# Mutating an antibody Fv against a Palleronia Hpt domain-containing protein

Target, an Hpt domain-containing protein from Palleronia: MRDKILDLVTRHCATLRVEAAEIDAAMADLARDPSGTGSDLVGRVHKLKGSSGSIGFTEISELCRQMEEILRAAQGRPRTEADLTEIRARHAMLRDRIAGIAPEHSTLYKRFA

Starting Fv, numbered sequentially along each chain: VH: QVQLVQSGAEVKKPGSSVKVSCKASGGTIKNSGISWVRQAPGQGLEWMGWIILYYDLDNYAQKFQGRVIITADESSNTAYMELNSLKSEDTAVYYCAKGSNSGGDYYYFSLKFYSDIWGQGTMVTVSS VL: DIVLTQTPLSLPVSLGDQASISCRSSQSLLDDDGDTYLHWYLQKPGQSPKLLIYKVSNRASGVPDRFSGSGSGTDFTLKISRVEAEDLGVYFCSQNFLFESITFGAGTKLELK

All structures and mutational effects described here were computed, not measured.

## Design 1

The starting Fv, as first incumbent, received VH D58->E/Y108->S/L111->F and VL L98->R. D58 had formed a salt bridge with target K4, Y108 had lain against target G50, S51 and S54, and both leucines had only grazed the target. The result was a poorer predicted binder. E58 kept the bridge and F111 packed against target L108, but VH Y55 lost its backbone hydrogen bond to target R11. VL R98 sat near target R111, where like charges may have repelled.

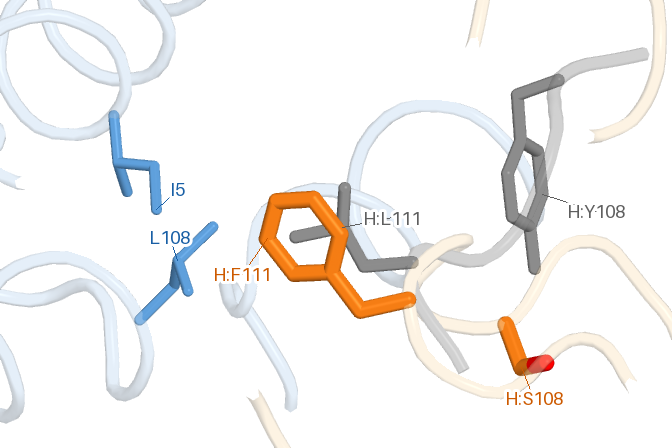
VH Y108->S/L111->F near target I5 and L108, with the old binder overlaid on the new pose: old side chains gray, new ones orange, target residues blue. Only one of the repeated predictions is pictured each time, with dashes for its possible hydrogen bonds; only those that persist from model to model count as bonds in the text.

## Design 2

VH L57->D/D58->N/N59->D/Y108->I altered Y108 and the CDR-H2 stretch that had covered target M1, K4 and I5. This was a far poorer predicted binder, with no reliable pose. Placing a carboxylate beside nonpolar target I5 while neutralizing the partner of target K4 may have been costly.

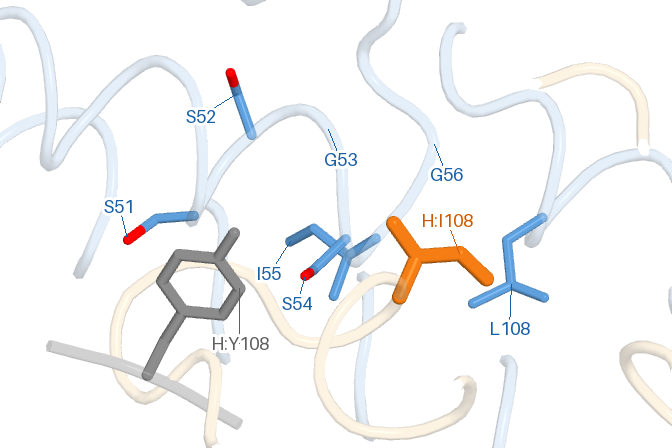
VH Y108->I, overlaid on the earlier pose, near target S51, S54 and I55.

## Design 3

Next came VH Y54->Q/Y55->R/N59->H with VL E100->Q. The tyrosines had both touched target H12, Y55 also reaching target L8 and I55. N59 and E100 had met target M1, and E100 had paired with target R111.

The design proved a poorer predicted binder. Its pose shifted, and Q54 and Q100 made no lasting contact. H59 stayed on target M1, while R55 kept target L8 and R11 and hydrogen-bonded to target S54. That bond apparently could not offset the lost ring packing and salt bridge.

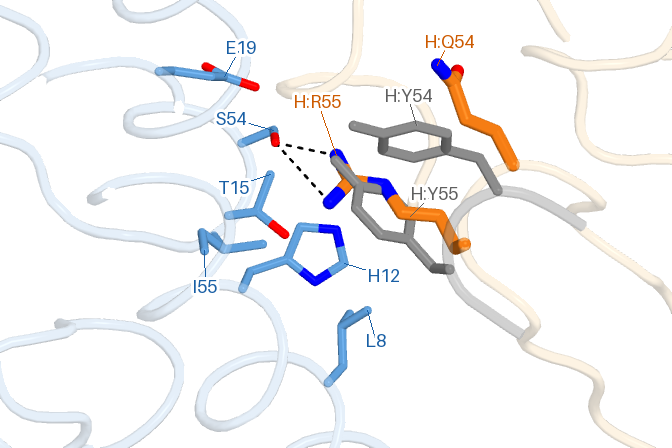
VH Y54->Q/Y55->R with target L8, H12, S54 and I55.

## Design 4

VH Y108->S alone removed the ring that had packed along target G50, S51 and S54 and hydrogen-bonded to the G50 backbone. Predicted binding was essentially unchanged, and the incumbent stayed. The serine had no stable partner, while VH L111 settled against target L8. The tyrosine therefore seemed dispensable despite its contacts.

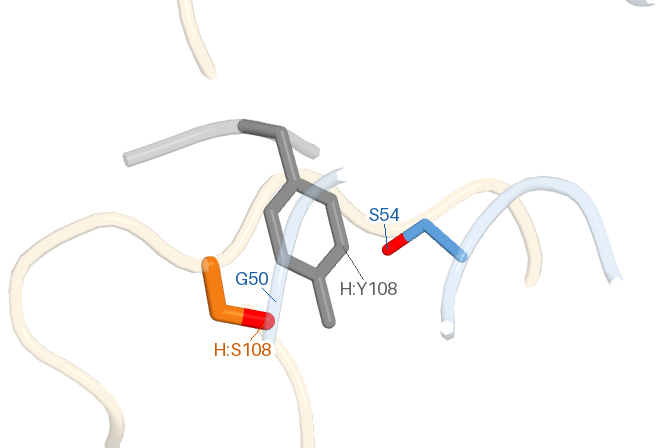
VH Y108->S near target G50 and S54, with the old binder overlaid on the new pose.

## Design 5

VL F99->L changed the CDR-L3 residue nestled among target I5, L108 and F112. A poorer predicted binder resulted. Leucine reached target M1, I5 and F112 but not L108, and VH L111 again met target L8. In this background, the smaller side chain may have filled the nonpolar patch less well.

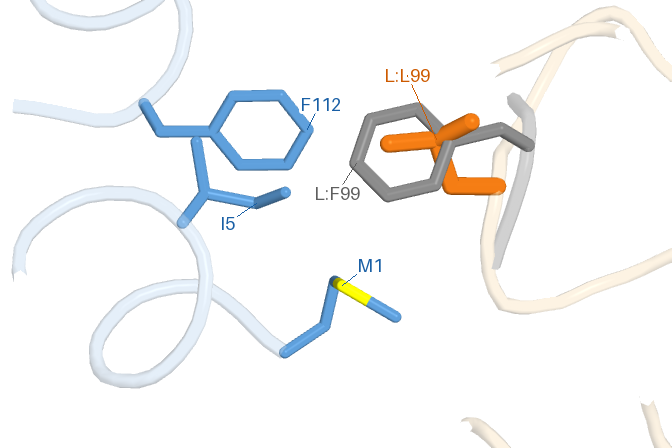
VL F99->L near target M1, I5 and F112, with the old binder overlaid on the new pose.

## Design 6

VH D56->E lengthened an acidic side chain that had only brushed target R11. This gave a better predicted binder, which became the incumbent. E56 formed a salt bridge with target R11, and VH L111 packed against target L8. The extra methylene probably brought the carboxylate within reach of the arginine.

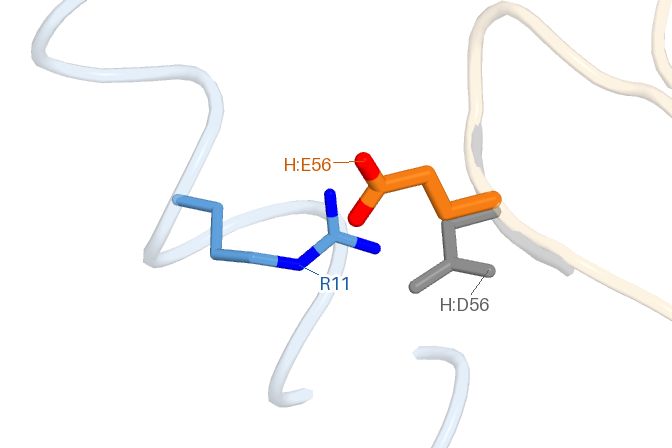
VH D56->E beside target R11.

## Design 7

The new incumbent received VH E56->A/D58->G/F109->L and VL F99->N. The acids had paired with target R11 and K4, F109 had skimmed target S54, and F99 had covered target M1, I5, L108 and F112. The outcome was a far poorer predicted binder that could not be placed with confidence. Removing the salt bridges and putting an amide on the nonpolar patch were both plausible causes.

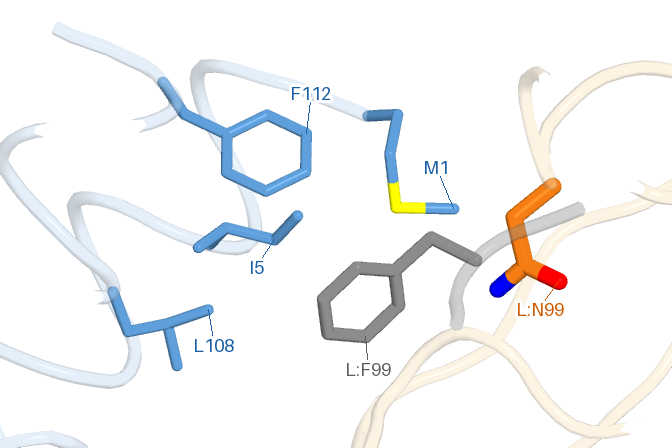
VL F99->N with target M1, I5, L108 and F112.

## Design 8

VH Y54->T replaced a ring that had rested on target H12. The change made for a poorer predicted binder. Threonine found no steady contact, and neighboring VH Y55 lost target I55. The ring likely both covered the histidine and helped position its neighbor.

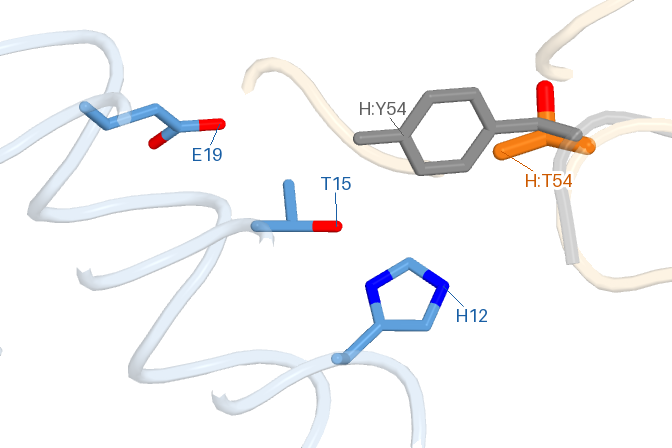
VH Y54->T with target H12, T15 and E19.

## Design 9

VH Y55->M/Y107->S/Y108->R was combined with VL L98->Y. Y55 had packed against target L8, H12 and I55, Y107 had touched target K47, Y108 had made a backbone hydrogen bond with target S54, and L98 had been peripheral. No dependable pose emerged for this far poorer predicted binder. Lost aromatic packing, or an arginine near the target's lysines, could have contributed.

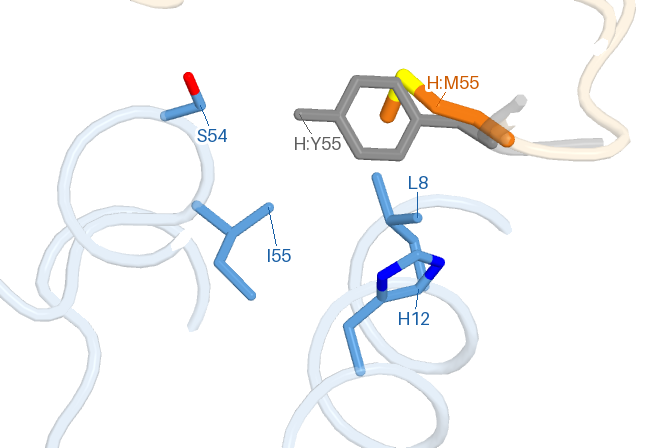
VH Y55->M, overlaid on the earlier pose, near target L8, H12, S54 and I55.

## Design 10

In VH Y54->N/Y55->Q/L57->D/G104->N, the first three positions had covered target K4, I5, L8, H12 and I55, whereas G104 had no regular partner. The design was a far poorer predicted binder, and its pose was uncertain. Making CDR-H2 so polar probably left it ill suited to the nonpolar parts of this helical face.

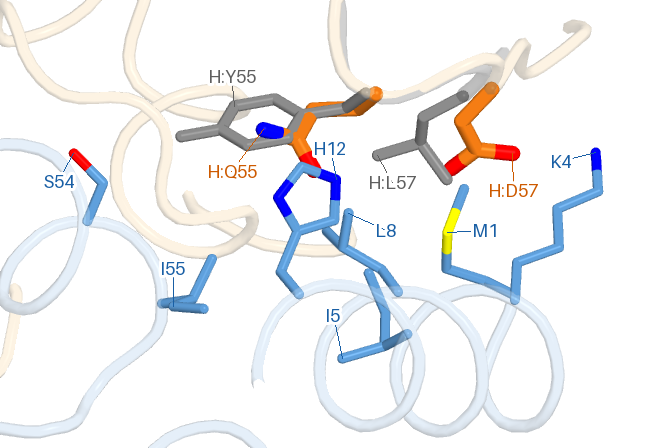
VH Y55->Q/L57->D, overlaid on the earlier pose, near target K4, I5, L8 and H12.

## Design 11

VH Y54->Q/F109->Y/L111->T was paired with VL D31->R. Y54 had contacted target H12, F109 had grazed target S54, L111 had lain on target L8, and D31 had formed a salt bridge with target R111. The Fv became a far poorer predicted binder, without a trustworthy pose. The charge reversal opposite target R111 and reduced packing were likely liabilities, though no mutation was isolated.

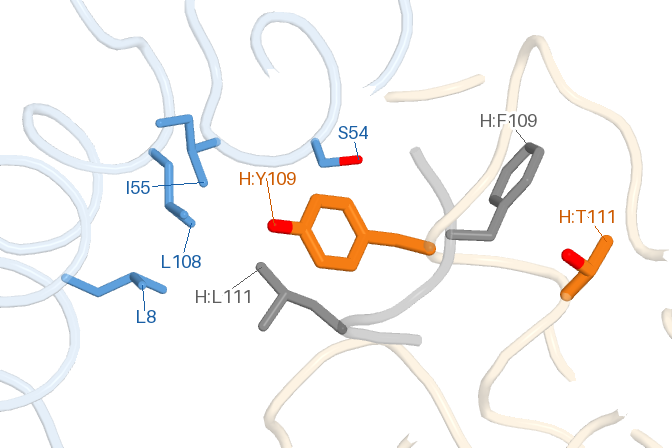
VH F109->Y/L111->T, overlaid on the earlier pose, near target L8, S54, I55 and L108.

## Design 12

VH L57->R/L111->W came with VL D31->V/L98->Y. The VH leucines had packed against target K4, I5 and L8, D31 had paired with target R111, and L98 had made only glancing contact. This was a far poorer predicted binder, with an unresolved pose. Arginine beside target K4, crowding by tryptophan or the missing acid might each explain it.

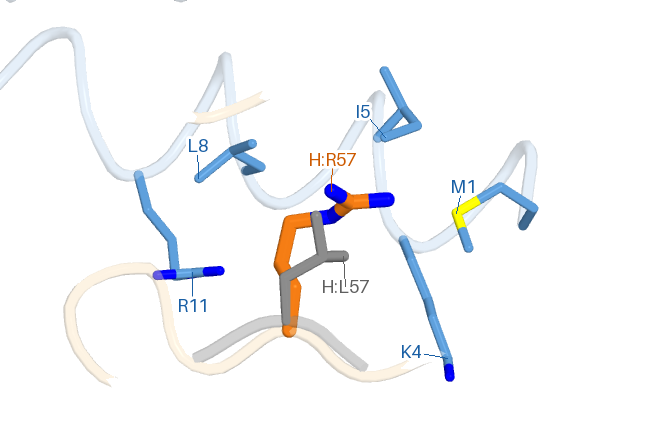
VH L57->R, overlaid on the earlier pose, near target K4, I5, L8 and R11.

## Design 13

The mutations were VH G104->D/Y108->S and VL F97->L/F99->L. G104 had been free of the target, Y108 had bonded with target S54, F97 had brushed target R111, and F99 had spanned the patch around target I5. Together they yielded a poorer predicted binder. L99 retained only target I5, and the other new residues made no persistent contact, suggesting that reduced CDR-L3 packing played a part.

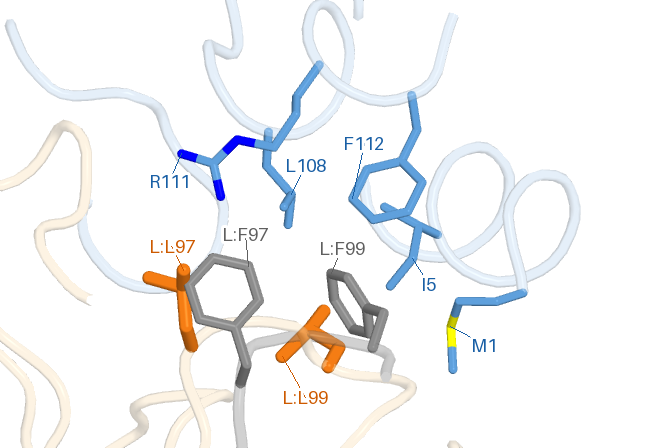
VL F97->L/F99->L with target I5, L108, R111 and F112.

## Design 14

VH E56->D/N101->G/Y108->S/F109->Y restored the original aspartate and altered CDR-H3. E56 had paired with target R11, N101 had lacked steady contact, Y108 had bonded with target S54, and F109 had barely reached it. The design was a better predicted binder and replaced the incumbent.

D56 exchanged the salt bridge for a backbone hydrogen bond to target R11, and S108 hydrogen-bonded to target H46. Y109 packed against target K47 and S51, while both it and VH L111 made backbone hydrogen bonds with target S54. VH Y54 also gained target K47. G101 made no stable contact, but its flexibility may have helped the loop reseat. The gain could not be assigned to any single mutation.

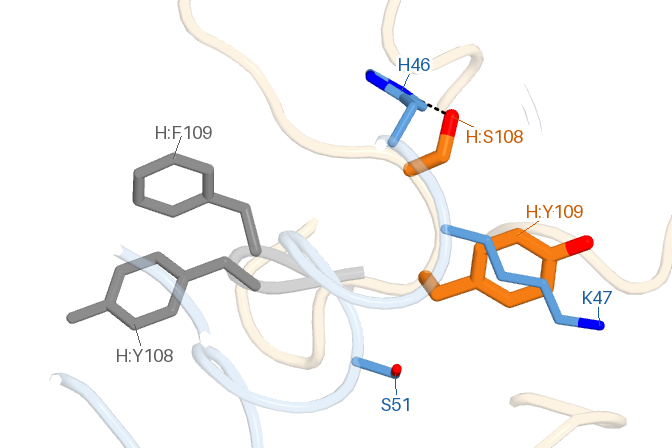
VH Y108->S/F109->Y near target H46, K47 and S51, with the old binder overlaid on the new pose.

## Design 15

VL F99->L was applied to this incumbent, in which F99 had touched target M1, I5, L108 and F112. It was neither a better nor a poorer predicted binder, so phenylalanine stayed. Leucine again missed target L108, and VH Y107 and L111 lost packing on target G50 and S54, respectively. The contacts did not explain why this background tolerated the mutation.

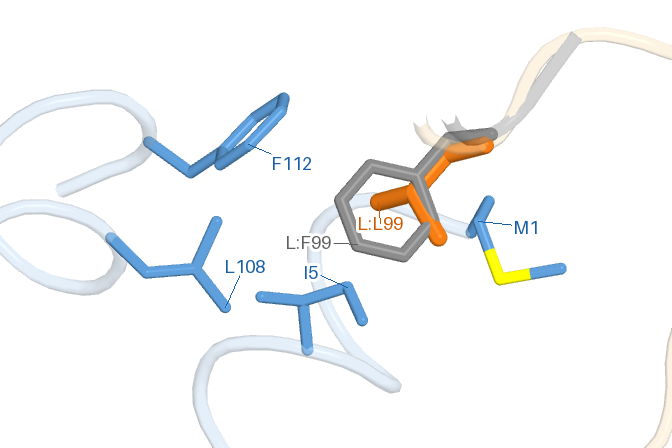
VL F99->L with target M1, I5, L108 and F112.

## The final Fv

Design 14 was the best overall, differing from the start by VH N101->G/Y108->S/F109->Y. It was a far better predicted binder than the starting Fv, although its interface was modelled with only moderate confidence.

Final sequence: VH: QVQLVQSGAEVKKPGSSVKVSCKASGGTIKNSGISWVRQAPGQGLEWMGWIILYYDLDNYAQKFQGRVIITADESSNTAYMELNSLKSEDTAVYYCAKGSGSGGDYYSYSLKFYSDIWGQGTMVTVSS VL: DIVLTQTPLSLPVSLGDQASISCRSSQSLLDDDGDTYLHWYLQKPGQSPKLLIYKVSNRASGVPDRFSGSGSGTDFTLKISRVEAEDLGVYFCSQNFLFESITFGAGTKLELK

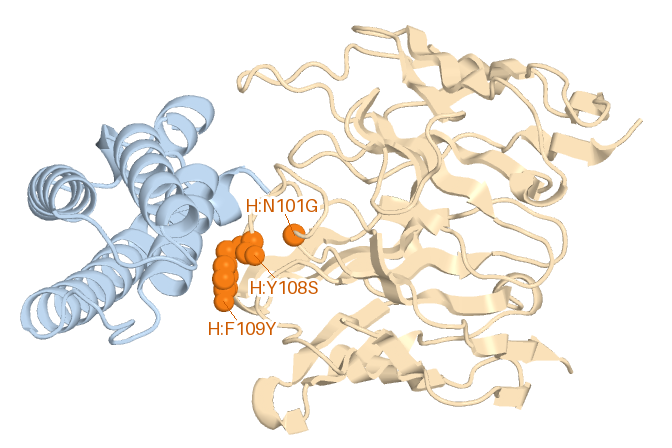
The final complex, target pale blue and binder pale orange, with side chains that differ from the start as orange spheres.

## What the predictions favored

The predictions favored aromatic and nonpolar cover for the target's N-terminal helix: tyrosines at VH 54 and 55 over target H12 and L8, and leucines at VH 57 and 111 against target K4 and L8. At VL 99, phenylalanine suited target M1, I5, L108 and F112, and leucine matched it only in the final background.

Acids were preferred opposite the target's basic residues: VH D58 at K4, VL D31 and D32 at R111, and VH 56 at R11, where glutamate helped in the starting background but aspartate served in the final one. Along target H46 to S54, the favored arrangement combined VH G101, a small polar S108 and a packing Y109, with backbone hydrogen bonds to S54.

The predictions argued against losing the ring at VH 54. On the weaker evidence of combined mutations, they also disfavored polar residues on the nonpolar patches, removal of the acids facing target K4 and R111, and arginines near those positive charges.